The starting design is a 63-residue minibinder for a right-handed beta helix domain-containing protein from Bacillota. The target sequence may cover just one domain of that protein.

Target: MAVINVTPQMDITALIASNNVNEGDILLLEEGIYFQAVNVSKNYIRIIAKGPGVILYGKGTLSAAFTLSDVTGVAIEGIKIRHYSNNGILIESGSGNRIIDNKINNMISDGIAVVSSSGNLVWKK

Starting design: MNRYPILLANLFDGTIIILLSSDDDSDEPDAELFISINGGEPRKISRAEFKRLEAEIVAEFPD

The predicted pose of the binder on its target:
């Protein structure tokens, strides 16, 4: 298990897919504004805000802040998510994922969508 | 009436349980609290039952 510090300039989707991130690793997001749509491609990745100033911002054009497709054991915690054109977080065919203590505002559709999934928790703690 | 989702649990059998509050802060003393199962009509529940269910459900999803 490694803790990887992430800055707004880093491509999180690519980082997760790279050989630098292994299952069980924690991505600790530094405060700042991330203009990204993140696809989580590995199981057991924890994406955690380092402080209250971690904001994912879709500019009304990006579809979802986080898409969890066919992944297990992913955690997304403490992140502010704003202005995505579809969902803040989409779980599709996912299992055992946890979405905790996030603030999701101003989506066109549902803030969190869970499709064809089981064993997922969303909690506004 | 406003109902704010506080917890959504997608159980391992596919069941979806949603705990809701009439206030964005479920700890507000006057908040009315509800449960919905698989998209069914929300049913009002006591604060004691809400807190018990919340804790039991969260315990099913360990770190």
């Amino acid at each position: 298990m490694a803790v990887i510090n992430v800055t707004p300039q880093m491509d999180i989707t690519a980082l997760i897919a790279s050989n630098n991130v292994n299952e069980g690793d924690i991505l600790l997001l530094e405060e700042g504004i991330y203009f990204q749509a993140v696809n989580v491609s590995k199981n057991y990745i924890r994406i955690i805000a380092k402080g209250p100033g971690v904001i994912l911002y879709g500019k009304g054009t990006l579809s979802a802040a986080f898409t969890l497709s066919d992944v297990t054991g992913v955690a997304i915690e403490g992140i502010k998510i704003r202005h995505y054109s579809n969902n803040g977080i989409l779980i599709e065919s996912g299992s055992g994922n946890r979405i905790i203590d996030n603030k999701i505002n101003n989506m066109i559709s549902d803030g969190i969508a869970v499709v064809s999934s089981s064993g997922n928790l969303v909690w506004k703690k | 009436m406003n109902r704010y989702p506080i917890l959504l649990a997608n159980l391992f059998d596919g069941t979806i349980i949603i705990l809701l509050s009439s206030d964005d802060d479920s700890d507000e003393p006057d908040a009315e609290l509800f449960i919905s199962i698989n998209g069914g009509e929300p049913r009002k529940i006591s604060r004691a039952e809400f807190k018990r269910l919340e804790a039991e459900i969260v315990a099913e999803f360990p770190d």

The binder's first strand pairs with a strand near the target's C-terminus, with binder I6, L8, N10 and L11 making backbone hydrogen bonds along target G119 to K124. Binder L7, E54 and V58 gather around target W123, and binder F61 rests on target G119, N120 and L121. Binder D24 and D63 form salt bridges with target K124 and R98, respectively.

All structures and binding effects here, however plausible, are computed predictions rather than measurements. Each design is built from the working design, the best so far, and compared with it. Replacements are always in the binder.

## Design 1: N10H and P62D

Per the model, N10H with P62D probably lowers affinity sharply. The variant has no reliable placement on the target. Binder N10 packs against target V114, S117, S118 and N120, and hydrogen-bonds to N120 and the backbone of S117 and S118. Binder P62 only grazes target R98. A histidine ring may fit poorly where the small amide sits, though the paired replacements leave the cause open. Neither is kept.

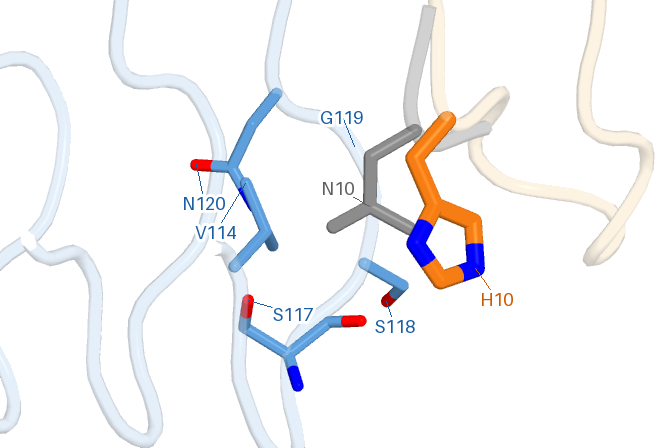
N10H beside target V114 and S117 to N120, with the old side chain gray, the new one orange and target residues blue. The close-ups each come from a single predicted structure, whose polar contacts are dashed; the discussion ignores those that don't recur across predictions.

## Design 2: F12L

Next is F12L, and predicted affinity improves. In a binder loop, F12 packs on target G119, whereas the smaller leucine just brushes target S118 and G119. Binder L8 and I16 both gain packing against target V114, so removing the ring may let the neighboring strands settle closer. F12L enters the working design.

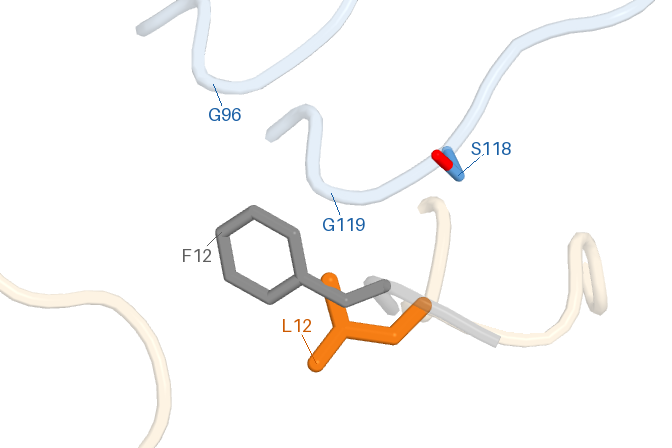
F12L with target G96, S118 and G119.

## Design 3: G14N and E54Y

After G14N and E54Y, the modelled interface is plausibly much less stable. No convincing complex emerges. Binder G14, in the second strand, lies lightly against target S117 and S118, while E54, in the helix, packs on and hydrogen-bonds to target W123. Either a side chain in place of glycine or a bulky ring in place of glutamate could cause crowding. Both are dropped.

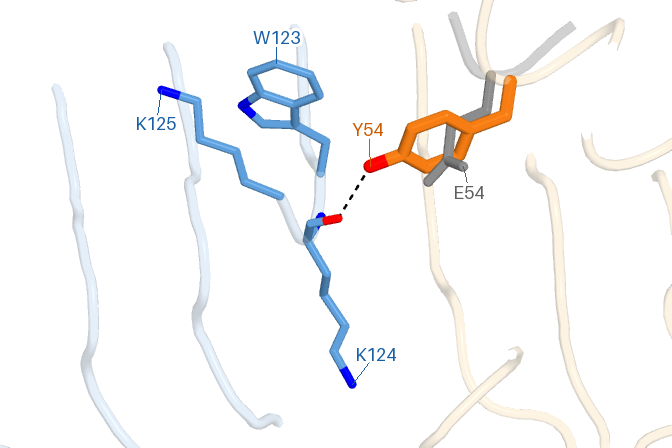
E54Y with target W123, K124 and K125.

## Design 4: E54D, V58A and P62S

For E54D, V58A and P62S together, the predicted change in binding is a large decrease. The binder's position becomes uncertain. E54D and V58A shorten helix side chains that cover target W123, plausibly leaving its indole ring exposed. P62S alters the slight contact with target R98. Their effects cannot be separated, and none is carried forward.

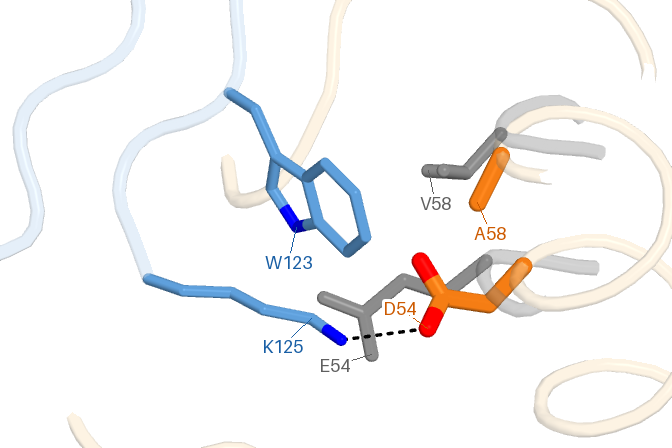
E54D and V58A with target W123 and K125.

## Design 5: A9G

Once A9G is made, the computed interaction is about the same as in the working design. Position 9 lies in the binder's pairing strand, but alanine and glycine alike make only glancing contact with target N120. The methyl group seems to contribute little. With no gain, A9 stays.

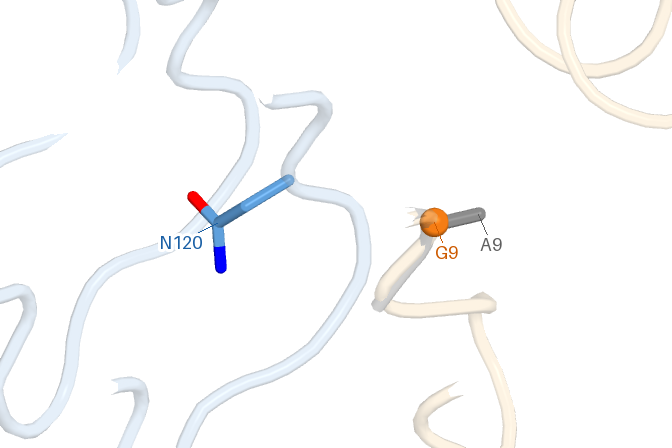
A9G with target N120.

## Design 6: L11F and E54Y

The model suggests that L11F with E54Y greatly lowers affinity. It finds no dependable binding arrangement. Binder L11 bonds to target G119 through its backbone, which phenylalanine could also do, while E54 uses its side chain against target W123. E54Y also appears in design 3, making it the likelier suspect, although it is never tested alone. The pair is discarded.

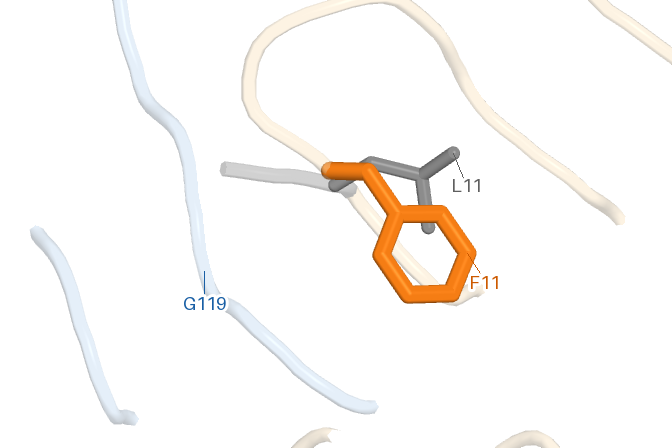
L11F with target G119.

## Design 7: D63P

With D63P, predicted affinity worsens greatly. The complex is no longer placed with confidence. D63, the binder's last residue, forms a salt bridge with target R98. Proline has no charged side chain and restricts the backbone, so the tail probably loses an anchor. D63 is retained.

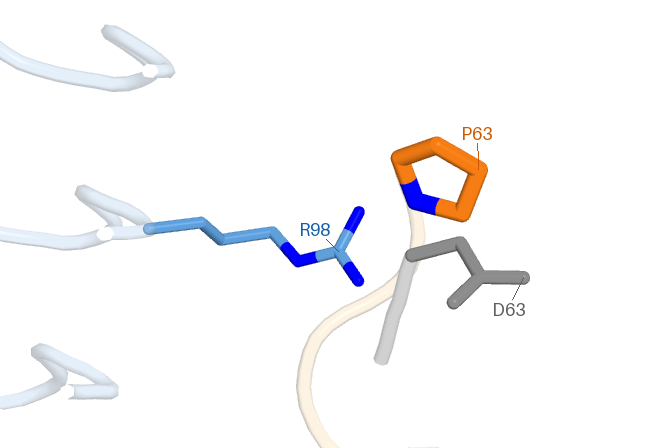
D63P with target R98.

## Design 8: L12N and F61N

Following L12N and F61N, the predicted interface is likely far less stable. The model cannot settle on a bound position. Binder L12 has little contact with the target, but F61 covers target G119, N120 and L121 and bonds through its backbone to target R98. Exchanging that broad ring for a small polar amide is the more obvious loss, though L12N may contribute. Neither is adopted.

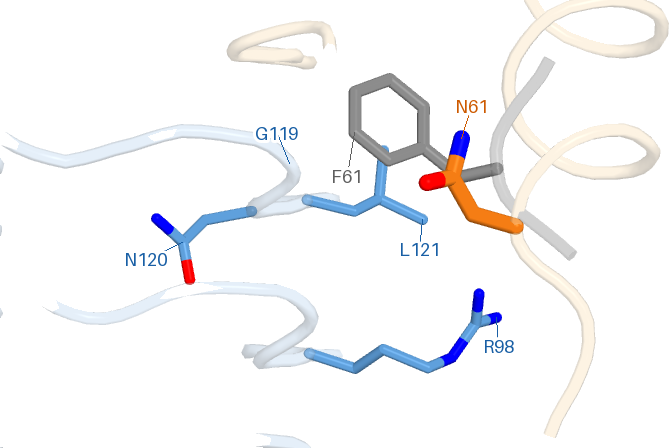
F61N with target R98, G119, N120 and L121.

## Design 9: P5L, L11F and D23E

The computed effect of P5L, L11F and D23E is an increase in binding. Binder P5 only skims target K124, while leucine also reaches lightly toward the hydrophobic target residues I112 and V122. Leucine generally suits a strand better than proline, too.

Binder F11 grazes target S118 and G119, without L11's backbone bond in this structure, and binder I16 loses its packing on target V114. Position 23 has no lasting target contact either way. No single replacement can take the credit, but L11F is evidently tolerable here, adding to the suspicion of E54Y in design 6. All three join the working design.

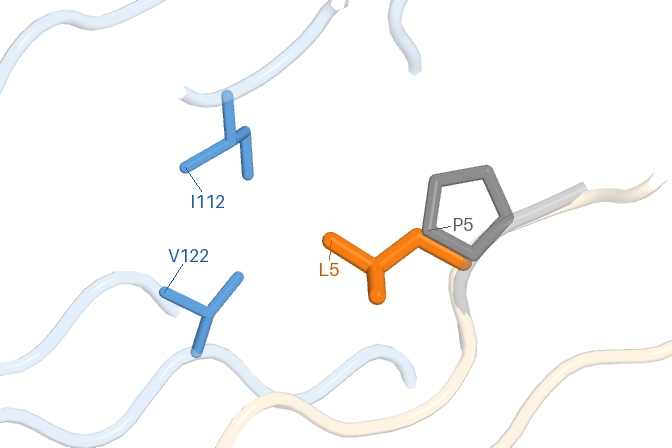
P5L with target I112 and V122.

## Design 10: I18E and G39K

Once I18E and G39K are made, the predicted interaction is strengthened. Neither position 18, in the binder's second strand, nor position 39, in a loop, touches the target consistently before or after. The contacts do not explain the gain. Both replacements are carried forward.

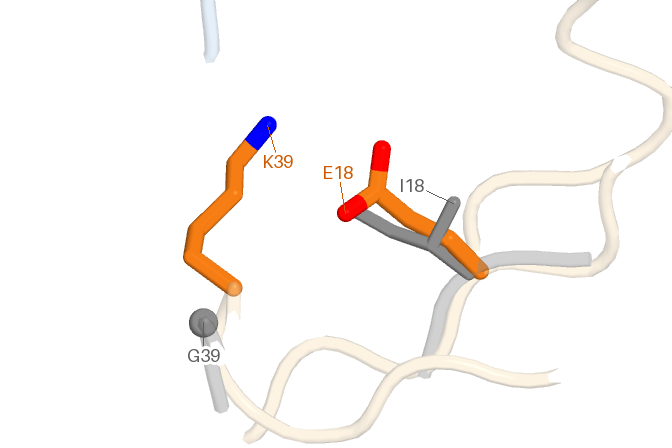
I18E and G39K, with no target residue near enough to draw.

## Design 11: I6L, F11V and V58D

According to the model, I6L, F11V and V58D probably reduce affinity by a wide margin. No trustworthy complex is obtained. In the working design, binder I6 and F11 make backbone bonds to target K124 and G119, which the new residues could in principle keep. V58D puts a charge where a hydrophobic side chain meets target W123, a plausible but unisolated cause. All three are rejected.

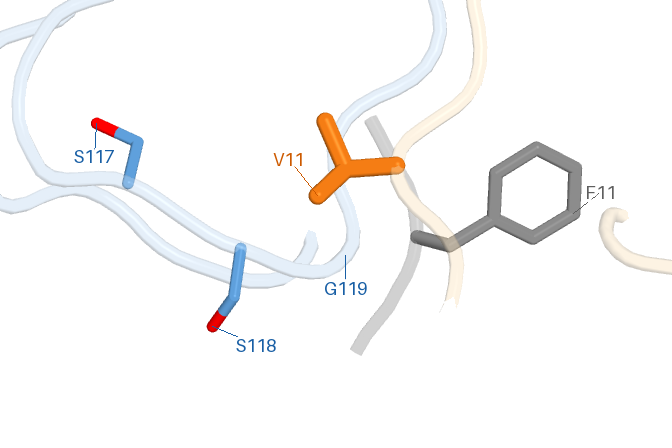
F11V, laid onto the earlier design's pose, with target S117, S118 and G119.

## Design 12: L8W, N10T and L12Y

This design combines L8W, N10T and L12Y, and expected affinity is much worse. Binder W8 keeps leucine's contacts with target V114 and V122. Binder Y12 adds packing on target S95, S118 and G119 and a hydrogen bond to the backbone of target G96.

Binder T10 still bonds to the backbone of target G119 and N120, but loses asparagine's bonds to target S117, S118 and the N120 side chain, along with packing on V114 and N120. Binder F11 also loses its backbone bond to target G119. These losses may outweigh the tyrosine's new contacts. The working design is unchanged.

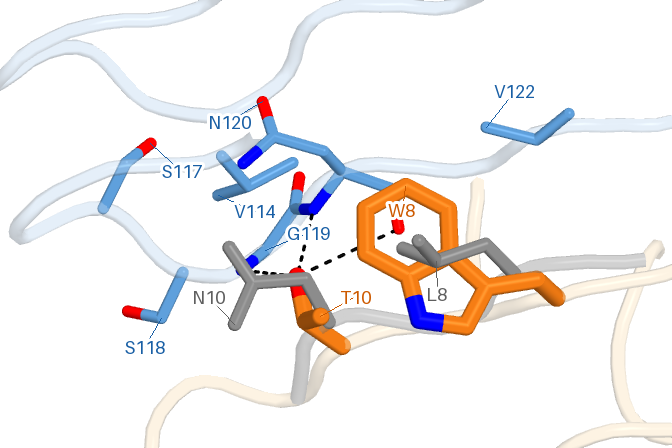
N10T and L8W with target V114, S117 to N120 and V122.

## Design 13: F61N

With F61N alone, the modelled interface is plausibly much less stable. Asparagine keeps the backbone bond to target R98 and some packing on target L121, but no longer covers target G119 and N120. Glycine leaves backbone exposed for a flat ring to lie on, which may be why phenylalanine suits this spot. F61N could therefore account for design 8 by itself. F61 stays.

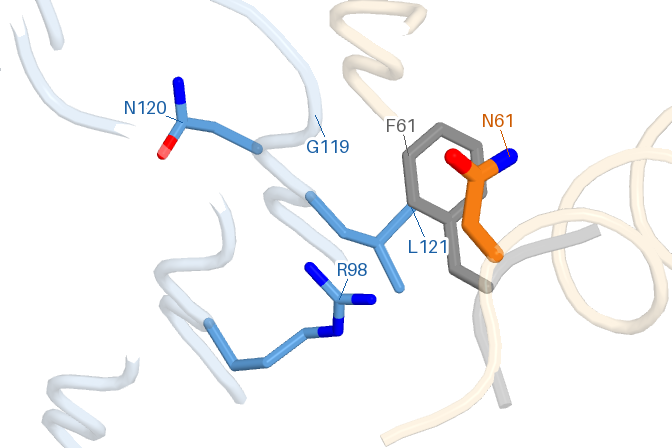
F61N with target R98, G119, N120 and L121.

## Design 14: A59P and E60Q

For A59P with E60Q, the predicted change in binding is an increase. Both sit at the end of the binder's helix, and neither the old nor the new residues hold a contact with the target. They might influence how the tail presents F61 and D63, but the contacts offer no explanation. Both enter the working design.

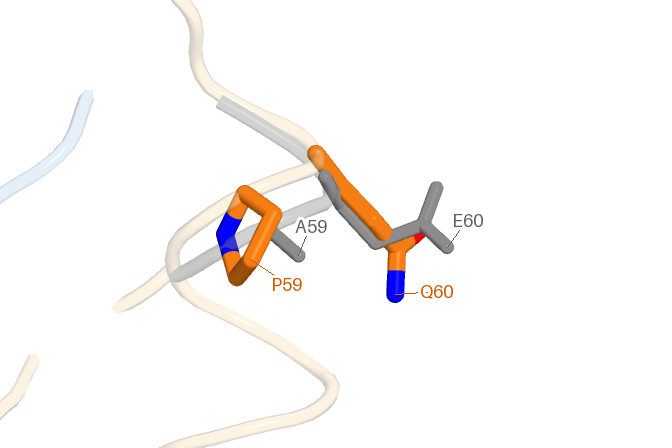
A59P and E60Q, with no target residue within drawing range.

## Design 15: L7P

Once L7P is made, the computed interaction is severely undermined. The binder has no well-defined place on the target. Binder L7 packs against target L121 and W123 from within the pairing strand. Proline lacks both leucine's reach and a backbone NH, so it probably disturbs the packing and the strand together. L7 is retained.

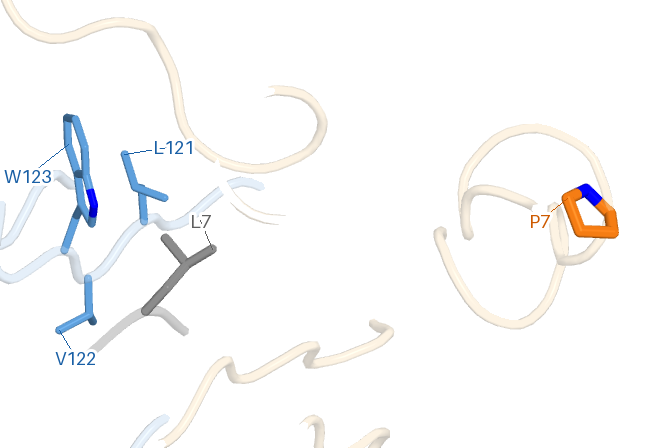
L7P, laid onto the earlier design's pose, with target L121, V122 and W123.

## Design 16: L7I and P62I

Per the model, L7I with P62I probably lowers affinity. Binder I7 keeps contact with target W123 but loses target L121, which binder I62 now packs against in place of proline's slight touch on target R98.

Binder R3 gains a backbone bond to target S109, and binder F61 gains packing on target R98. However, binder E54 stops packing on W123 and the D63 salt bridge disappears. The rearrangement seems to cost more than it returns, and neither replacement is kept.

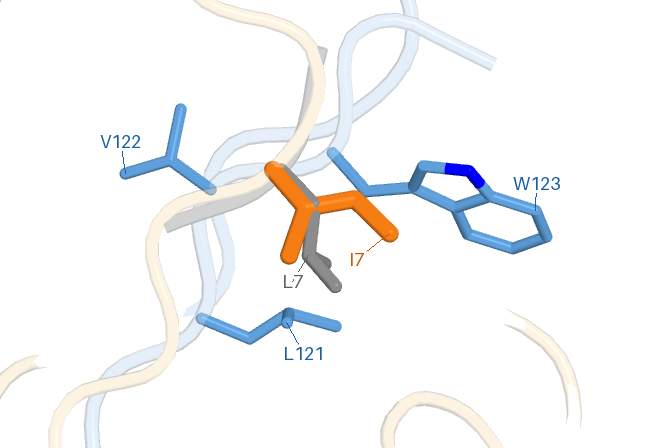
L7I with target L121, V122 and W123.

## Design 17: L8I, L12P and D63R

Next come L8I, L12P and D63R, and predicted affinity falls steeply. Binder I8 preserves the contacts with target V114 and V122. Binder P12, like leucine, only brushes target S118 and G119, though neighboring F11 loses its backbone bond. D63R turns the salt bridge into a positive charge beside target R98. Repulsion is a likely contributor, consistent with design 7. None is carried forward.

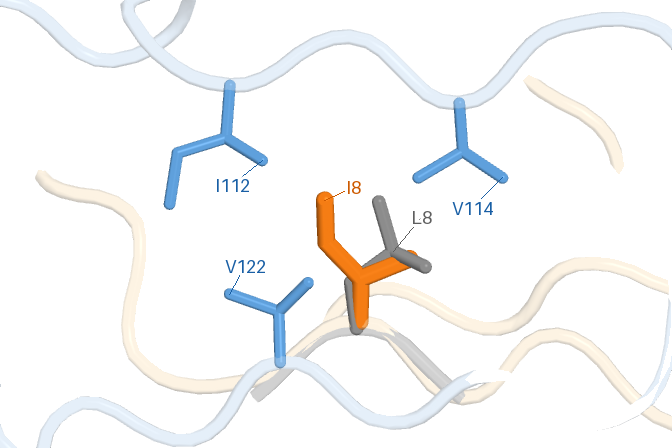
L8I with target I112, V114 and V122.

## Design 18: L8S and D63M

After L8S and D63M, the predicted interface is likely far less stable. No credible bound arrangement remains. Serine is too small and polar to match binder L8's packing on target V114 and V122, and methionine cannot form D63's salt bridge with target R98. Either loss might be enough. Both replacements are dropped.

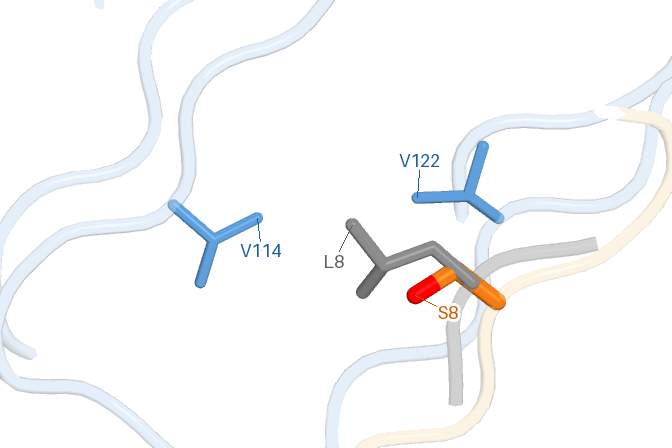
L8S with target V114 and V122.

## Design 19: E54H

The computed effect of E54H is a decrease in binding. Histidine still packs on and hydrogen-bonds to target W123. The differences appear in the binder's tail, where P62 gains a backbone bond to target R98 and D63 loses its salt bridge. The replacement may shift the helix enough to disturb that charge pair. E54 stays.

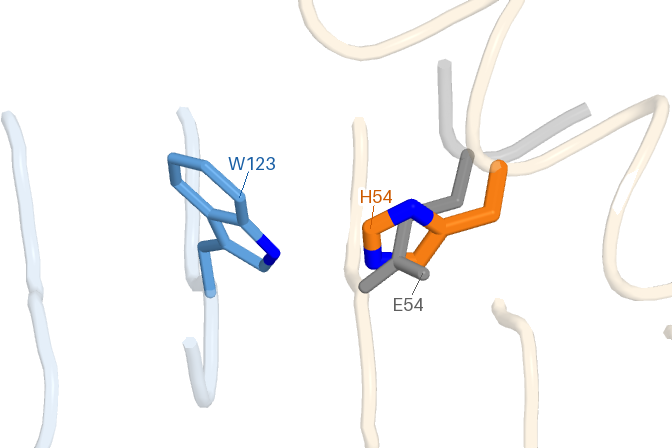
E54H with target W123.

## The resulting binder

The best design overall is design 14, which carries P5L, L11F, F12L, I18E, D23E, G39K, A59P and E60Q. It is predicted to bind far better than the starting design, with a confidently modelled interface. In that model, binder L5 packs on target I112, and binder D24 forms salt bridges with target K103 as well as K124.

Final design: MNRYLILLANFLDGTIIELLSSEDDSDEPDAELFISINKGEPRKISRAEFKRLEAEIVPQFPD

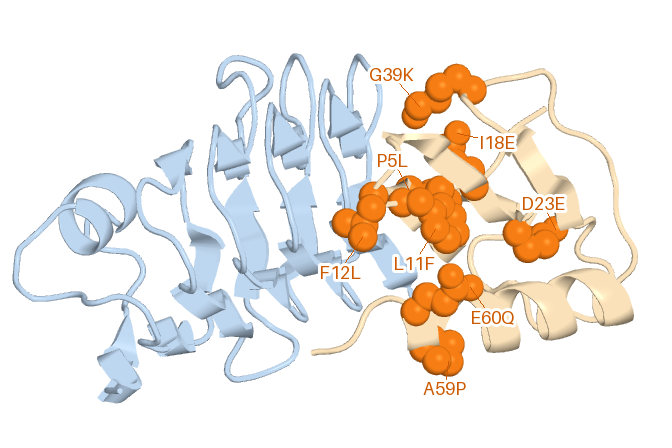
The whole final complex, with the target pale blue, the binder pale orange and side chains that differ from the start as orange spheres.

## What the target wants

The predictions favor a binder strand paired with target G119 to K124, with hydrophobic side chains on both faces. Binder L7 meets target L121 and W123, while L8 meets target V114 and V122. Asparagine at binder position 10 supplies a compact polar fit around target S117, S118 and N120, and leucine is preferred to phenylalanine at position 12.

Beyond the strand, they favor binder E54 and a hydrophobic V58 against target W123, an aromatic ring at position 61 over target G119 to L121, and an acidic residue at position 63 facing target R98. Acidic D24 also complements the target's lysines, though it is never varied.

The clearest replacements to avoid are proline at binder position 7 or 63, asparagine at 61 and, less severely, histidine at 54. Combined replacements also warn against changing N10, making position 8 or 58 polar, putting tyrosine at 54, or placing a positive charge beside target R98. Positions away from the interface are worth exploring, since some predicted gains arise there without any new target contact.